The starting design was a 125-residue nanobody directed against an HMA domain-containing protein from Acinetobacter.

Target sequence: MIIDIYRSKSNSEKFLSVLKDTDITTLSIPDNDYIEVTLFKSNKTIEADMPLIAMDPSNIIDQINSKGYALHSAAVKMETGIVK

Starting nanobody: QVQLVESGGGSVQAGGSLRLSCVASGDISSIFMLGWFRQAPGKEREGVAALLTGSGSTYYADSVKGRFTVSLDNAKNTVYLQMNSLKPEDTALYYCAALSWEDLGDDPGDDKYYWGQGTQVTVSA

A model of the two together, with the target as the first chain:
Amino acid sequence: MIIDIYRSKSNSEKFLSVLKDTDITTLSIPDNDYIEVTLFKSNKTIEADMPLIAMDPSNIIDQINSKGYALHSAAVKMETGIVK
Amino acid sequence: QVQLVESGGGSVQAGGSLRLSCVASGDISSIFMLGWFRQAPGKEREGVAALLTGSGSTYYADSVKGRFTVSLDNAKNTVYLQMNSLKPEDTALYYCAALSWEDLGDDPGDDKYYWGQGTQVTVSA
């Protein structure tokens, strides 16, 4: 899956992820923290089992497949080999 | 760029307490996470505690939950690790680490972190 990641201007720990080239102005997002976002990363290839810093790609993929966008917050796991 | 300087390591008997300090300098606004890692001889480096600078959210390894507390003094740009009820298994070289906002969503690796030099903690039975 190739995605673009946006960062909330009002909450720097909140992210919006969509398929590459999605027009995010067409989305109805029920969270005021996503009224204003900035492009954070574009053209990112992700896979469900891929380790990503502070992000869960399987959850992102599931939300995009289900509703066309993913809302996610930065999170850290303190497990052996996962503090990454 | 970010520099990290740890202090507060030492020797203590089991059941004792220590407080580690880490002073951050340089581009402080770029820091997403300040945390503590440790490495015992013959073991892989492991995460101990982390604090997100935006929300103040804290995270702990299961082995230290309830015994260790991470905190941040924003005025001093200093992150602390309060270590209580210390066990011999806590013996390790403790590192302060910082992760930049720009690295979120990237592949993980030790090269993504800024590292301090480490401070030794030794817990005798």

Residues are numbered sequentially along each chain, not by an antibody scheme. Nothing was measured in the laboratory: all structures and mutational effects came from computational prediction.

The nanobody's CDR3 lay across target F15, F40, K41 and I53, pairing its backbone with that of I53. CDR2 met target E13, V76 and M78, CDR1 rested on A54 and A74, and the framework touched V83. This served as the initial working design.

The first design changed F to E at position 32, S to T at 55 and Y to F at 59. F32 had packed against target A54 and A74, S55 had hydrogen-bonded to E13, and Y59 had covered V76 and M78. The result was a large predicted loss. E32 formed a salt bridge with target R7, T55 retained the bonds to E13, and F59 moved toward A75, while binder L104 lost much of its contact. Replacing an aromatic ring with a charge beside a nonpolar patch may have been costly, although no mutation was isolated.

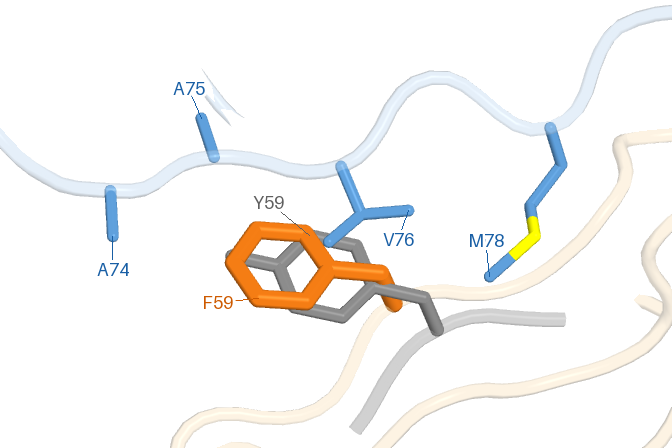
Y to F at position 59 near target A74, A75, V76 and M78, with the old side chain gray, the new one orange and target residues blue. In every panel, a dashed line is a polar contact in that particular model; the text counts only contacts that most of the models share.

D to A at position 106 altered a CDR3 residue that formed a salt bridge with target K41 and backbone hydrogen bonds with I53. This design underperformed in silico. Alanine preserved the backbone pairing but not the salt bridge, and binder L104 lost its hold on target K41 and A54. The carboxylate probably helped anchor this stretch of the loop.

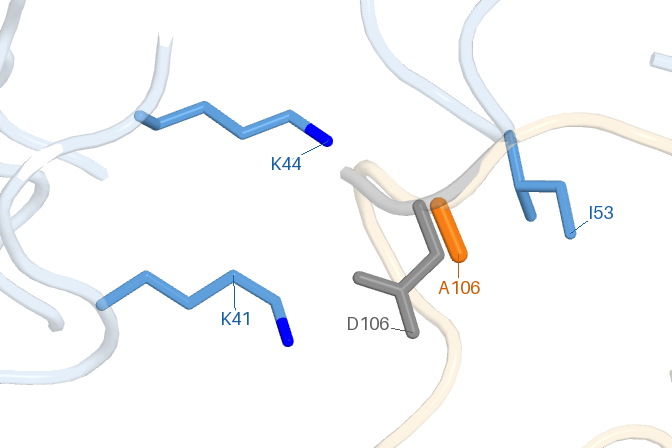
D to A at position 106, with target K41, K44 and I53.

Another design combined L to W at position 52, G to E at 54, L to Y at 99 and D to N at 106. Binder L52 and G54 had contacted target E13, L99 had touched I53, and D106 had paired with K41. Together they were predicted to destabilize the complex severely. The new aromatic rings settled against target A74, A75 and V76, but E54 placed a negative charge beside E13 and N106 made no salt bridge. Either electrostatic change could have contributed.

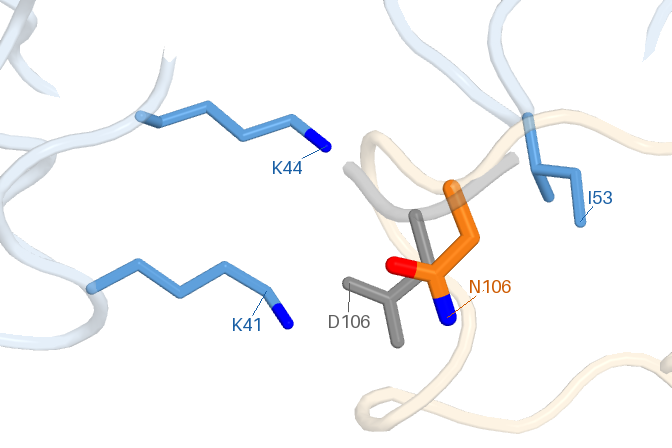
D to N at position 106, alongside target K41, K44 and I53.

The mutation P to R at position 108 replaced a proline resting on target P51. A predicted loss followed. Arginine added backbone hydrogen bonding with P51 and packing against I53, but brought its positive charge near target K84. Repulsion plausibly outweighed the added contacts.

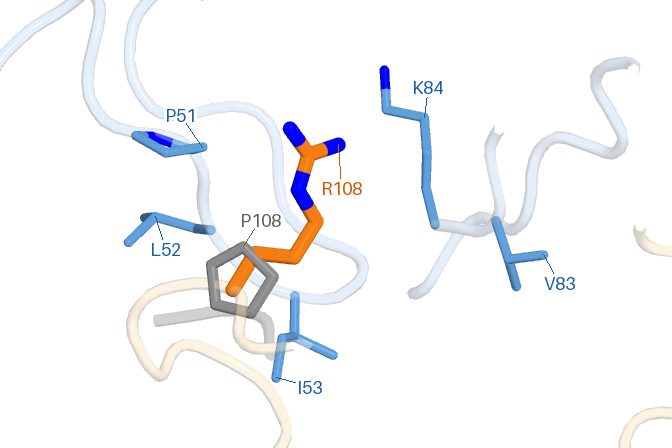
P to R at position 108, with target P51, L52, I53, V83 and K84.

In CDR2, G to S at position 54 gave a side chain to a residue that had bonded to target E13 through its backbone. This produced a predicted gain and became the working design. Serine both hydrogen-bonded to E13 and packed against it, suggesting that a small, neutral hydroxyl suited the neighbouring carboxylate.

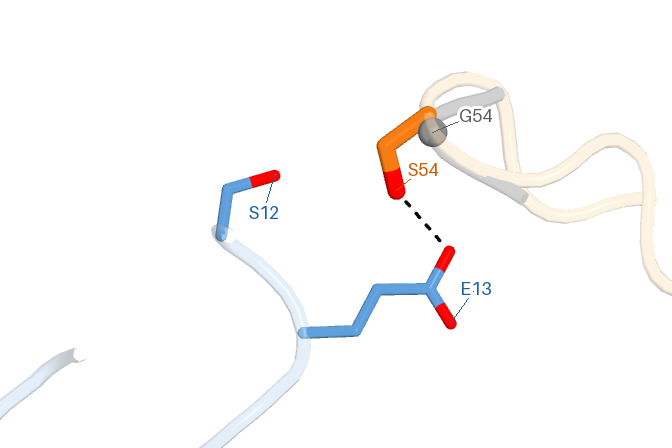
G to S at position 54, beside target S12 and E13.

CDR3 then received L to I at position 99, W to Y at 101, D to K at 103 and P to L at 108. L99 had touched target I53, W101 had spanned R7, S12 and E13, D103 had only grazed K41 and I53, and P108 had rested on P51. The combination outperformed the working design in silico and replaced it. Y101 hydrogen-bonded to target E13, L108 added backbone bonding with P51, and I99 and K103 behaved like their predecessors. Binder D107 gained a salt bridge with target K44, while S55 released E13. The new polar contacts may explain the gain, but credit could not be assigned to any one mutation.

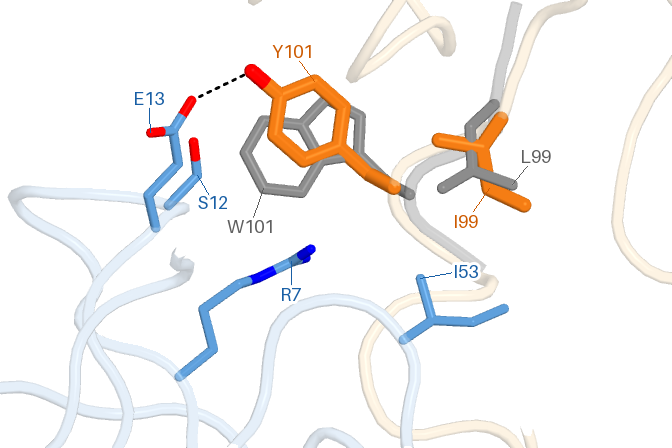
W to Y at position 101 and L to I at 99, with target R7, S12, E13 and I53.

Y to E at position 101 removed the ring that lay against target S12 and E13 and hydrogen-bonded to the latter. The mutation was predicted to destabilize the complex. Glutamate formed a salt bridge with target R7, and binder S55 regained E13, but binder F32 and L104 both lost packing. An aromatic residue here seemed to support the surrounding interface better than a charge did.

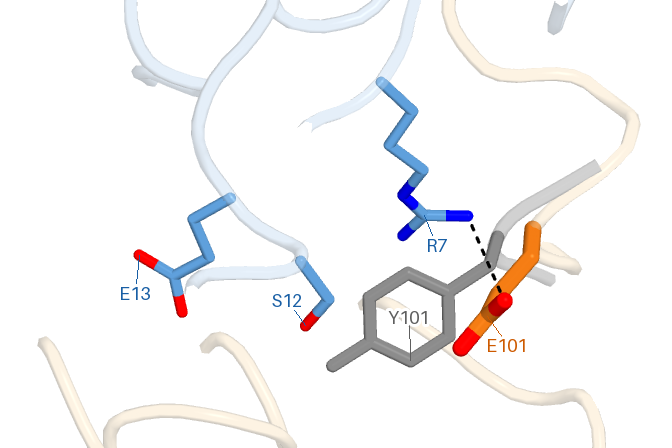
Y to E at position 101, near target R7, S12 and E13.

The next design carried Y to F at position 59, E to Q at 102 and K to D at 103. Y59 had packed on target V76, E102 had bonded to K41 through its backbone, and K103 had made only marginal contact. The prediction was essentially unchanged, and the working design was retained. Each replacement reproduced its predecessor's contacts, suggesting that these depended little on the tyrosine hydroxyl or on either charge.

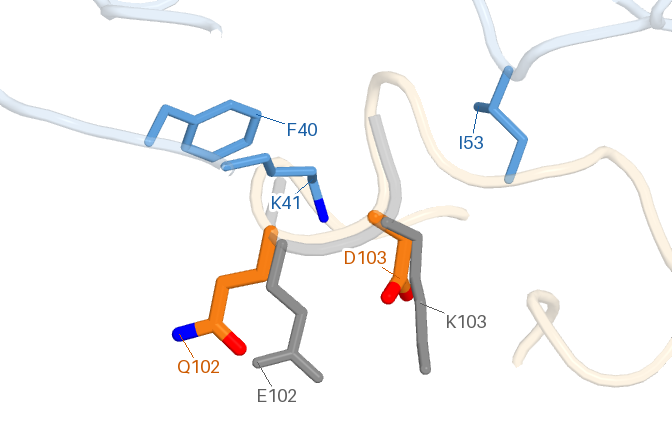
E to Q at position 102 and K to D at 103, with target F40, K41 and I53.

F to N at position 32 was combined with K to G at 103 and D to G at 106. F32 had by then covered target E13, A54, A74 and V76, K103 had been peripheral, and D106 had engaged K41 and I53. The predicted loss was large, and the nanobody could not be placed with confidence. No new contacts could be read, though losing both the ring and the salt bridge while adding flexible glycines was a plausible cause.

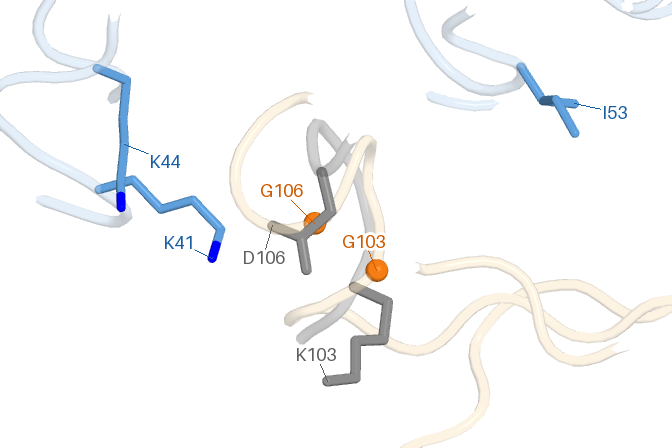
D to G at position 106 and K to G at 103, with target K41, K44 and I53.

L to F at position 104 enlarged a side chain seated against target F15 and F40, at a residue whose backbone bonded to K41. The design underperformed by a wide margin in silico. Phenylalanine kept those contacts and also reached target A54, M55, H72 and A74, while binder F32 lost E13 and V76. The larger ring may have disturbed its neighbour's fit, so touching more of the target brought no advantage.

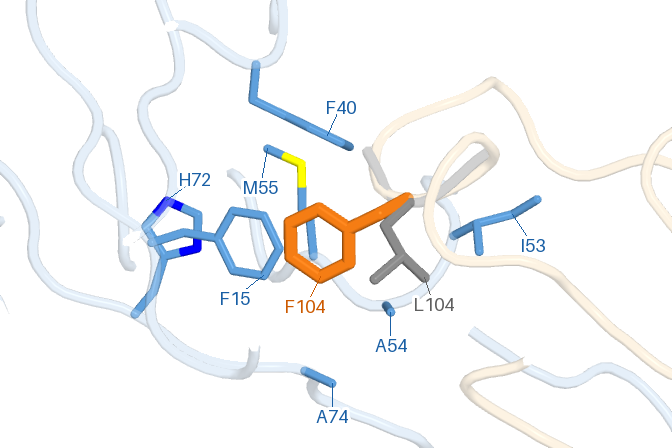
L to F at position 104, among target F15, F40, I53, A54, M55, H72 and A74.

A further design introduced M to L at position 33, Y to K at 59 and K to Q at 103. M33 had touched target V76 and V83, Y59 had touched V76, and K103 had sat at the margin. These mutations were predicted to stabilize the complex, and all were carried into the working design. L33 kept only V76, K59 packed on target M78, and Q103 remained peripheral, while binder L52 came to rest on V76. Packing around V76 may have improved, but the contacts did not clearly explain the gain.

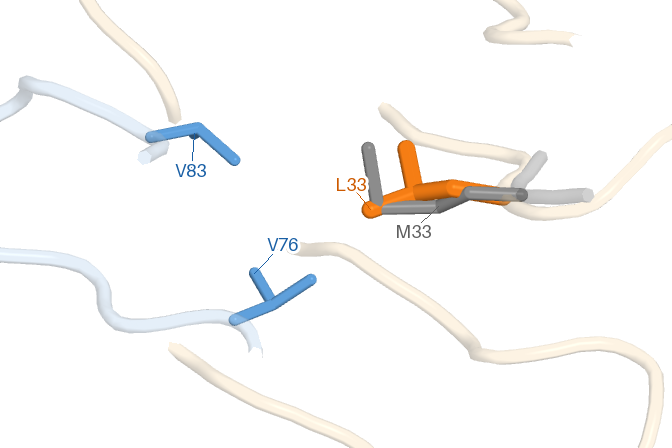
M to L at position 33, with target V76 and V83.

With D to V at position 107, a nonpolar side chain replaced the salt-bridge partner of target K44. The outcome was a predicted loss. Valine packed against target P51 and binder D106 picked up K44, while framework F37 lost target V83. One aspartate apparently served the two target lysines less well than a pair.

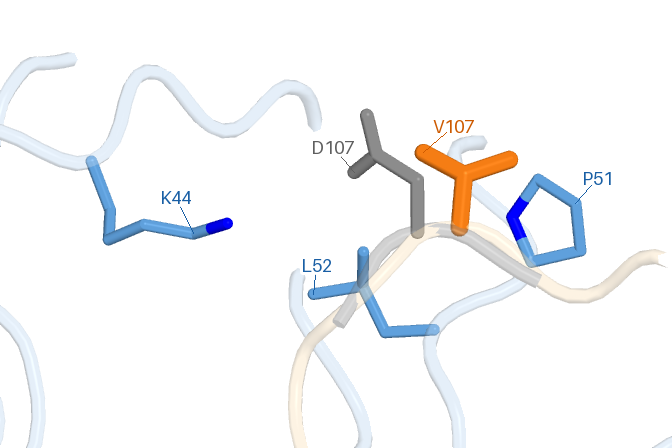
D to V at position 107, near target K44, P51 and L52.

E to R at position 102 reversed the charge of a residue that now formed a salt bridge with target R7, in addition to its backbone bond to K41. The design performed about as well in silico and was not adopted. Arginine kept only the backbone bond, implying that the bridge to R7 contributed little.

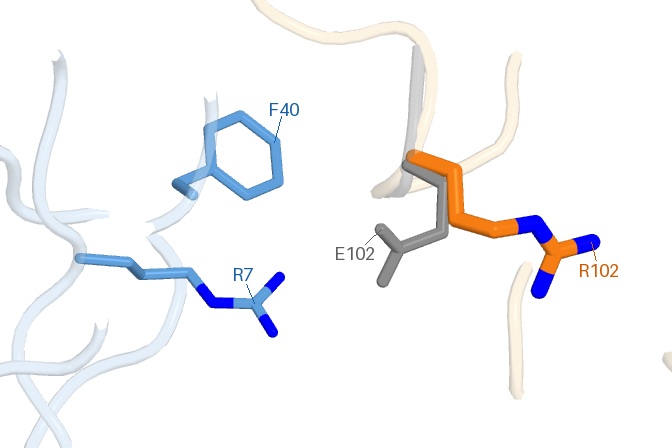
E to R at position 102, with target R7 and F40.

Another combination comprised F to G at position 32, S to V at 54, G to N at 105 and D to E at 106. F32 had covered the patch around target A74, S54 had bonded to E13, G105 and D106 had paired with the I53 backbone, and D106 had bridged to K41. This gave a large predicted loss, with no reliable placement of the nanobody. Several anchoring residues had changed at once, so the cause remained unresolved.

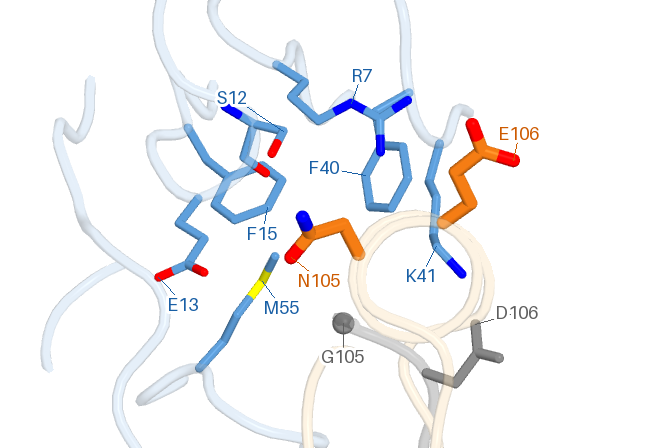
G to N at position 105 and D to E at 106, laid onto the earlier design's pose, with target R7, S12, E13, F15, F40, K41 and M55.

F to L at position 32 was tested with L to D at 33 and L to F at 52, all at binder residues that had packed against target V76. The design was predicted to destabilize the complex markedly. The nanobody shifted, leaving L32 only brushing target A54 and A74, D33 against M78, and F52 scarcely in contact. Framework contacts with target G81 and V83 also disappeared. Breaking up the hydrophobic cluster around V76 was a likely cause.

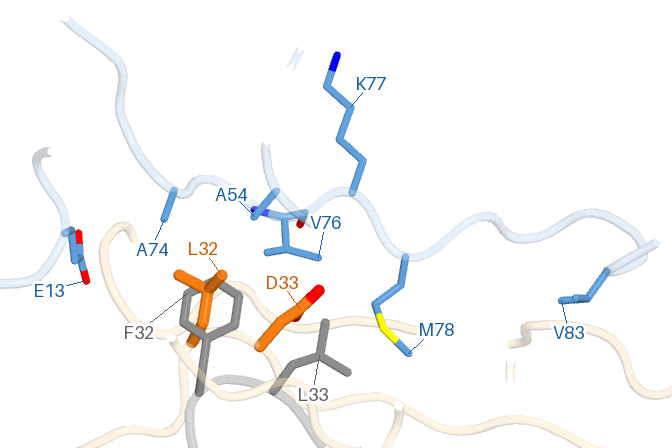
F to L at position 32 and L to D at 33, with target E13, A54, A74, V76, K77, M78 and V83.

K to F at position 59 exchanged the lysine lying against target M78 for an aromatic residue. The effect was predicted to be neutral, and lysine was retained. Phenylalanine packed on target V76 instead, suggesting that either nonpolar contact sufficed.

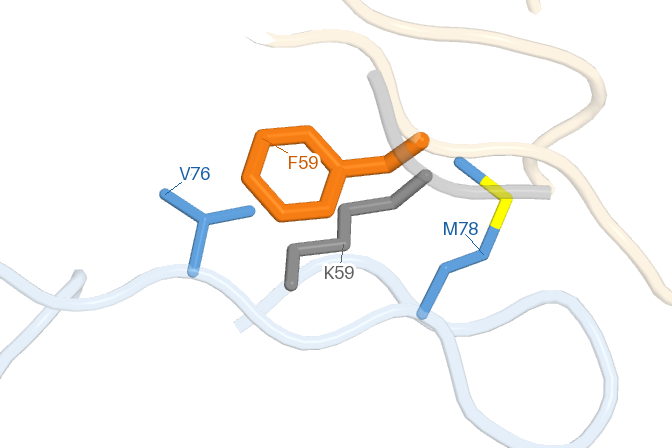
K to F at position 59, beside target V76 and M78.

The best design overall carried L33, S54, K59, I99, Y101, Q103 and L108. It far outperformed the starting nanobody in silico, and its interface was predicted with confidence.

Final nanobody: QVQLVESGGGSVQAGGSLRLSCVASGDISSIFLLGWFRQAPGKEREGVAALLTSSGSTKYADSVKGRFTVSLDNAKNTVYLQMNSLKPEDTALYYCAAISYEQLGDDLGDDKYYWGQGTQVTVSA

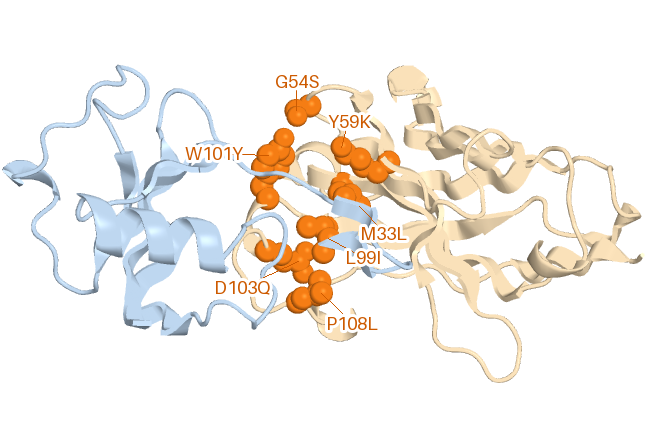
The final complex, with the target pale blue, the binder pale orange and side chains that differ from the start as orange spheres.

The predictions favored a binder whose CDR3 paired its backbone with target K41, P51 and I53, with aspartates at 106 and 107 facing target K41 and K44. Leucine suited position 104 against target F15 and F40, while serine at 54 and tyrosine at 101 offered neutral hydrogen-bond donors to target E13. The better designs kept F32 and nonpolar residues at 33 and 52 over the patch formed by target A54, A74 and V76. Every design lacking F32 fared far worse, though each carried other mutations too. Binder positions 59, 102 and 103 tolerated varied side chains.

The predictions disfavored removing either aspartate, enlarging L104 to phenylalanine, or placing arginine at 108 near target K84. Acidic residues at 32, 33, 54 or 101 appeared only in designs that underperformed, even when they formed a salt bridge with target R7.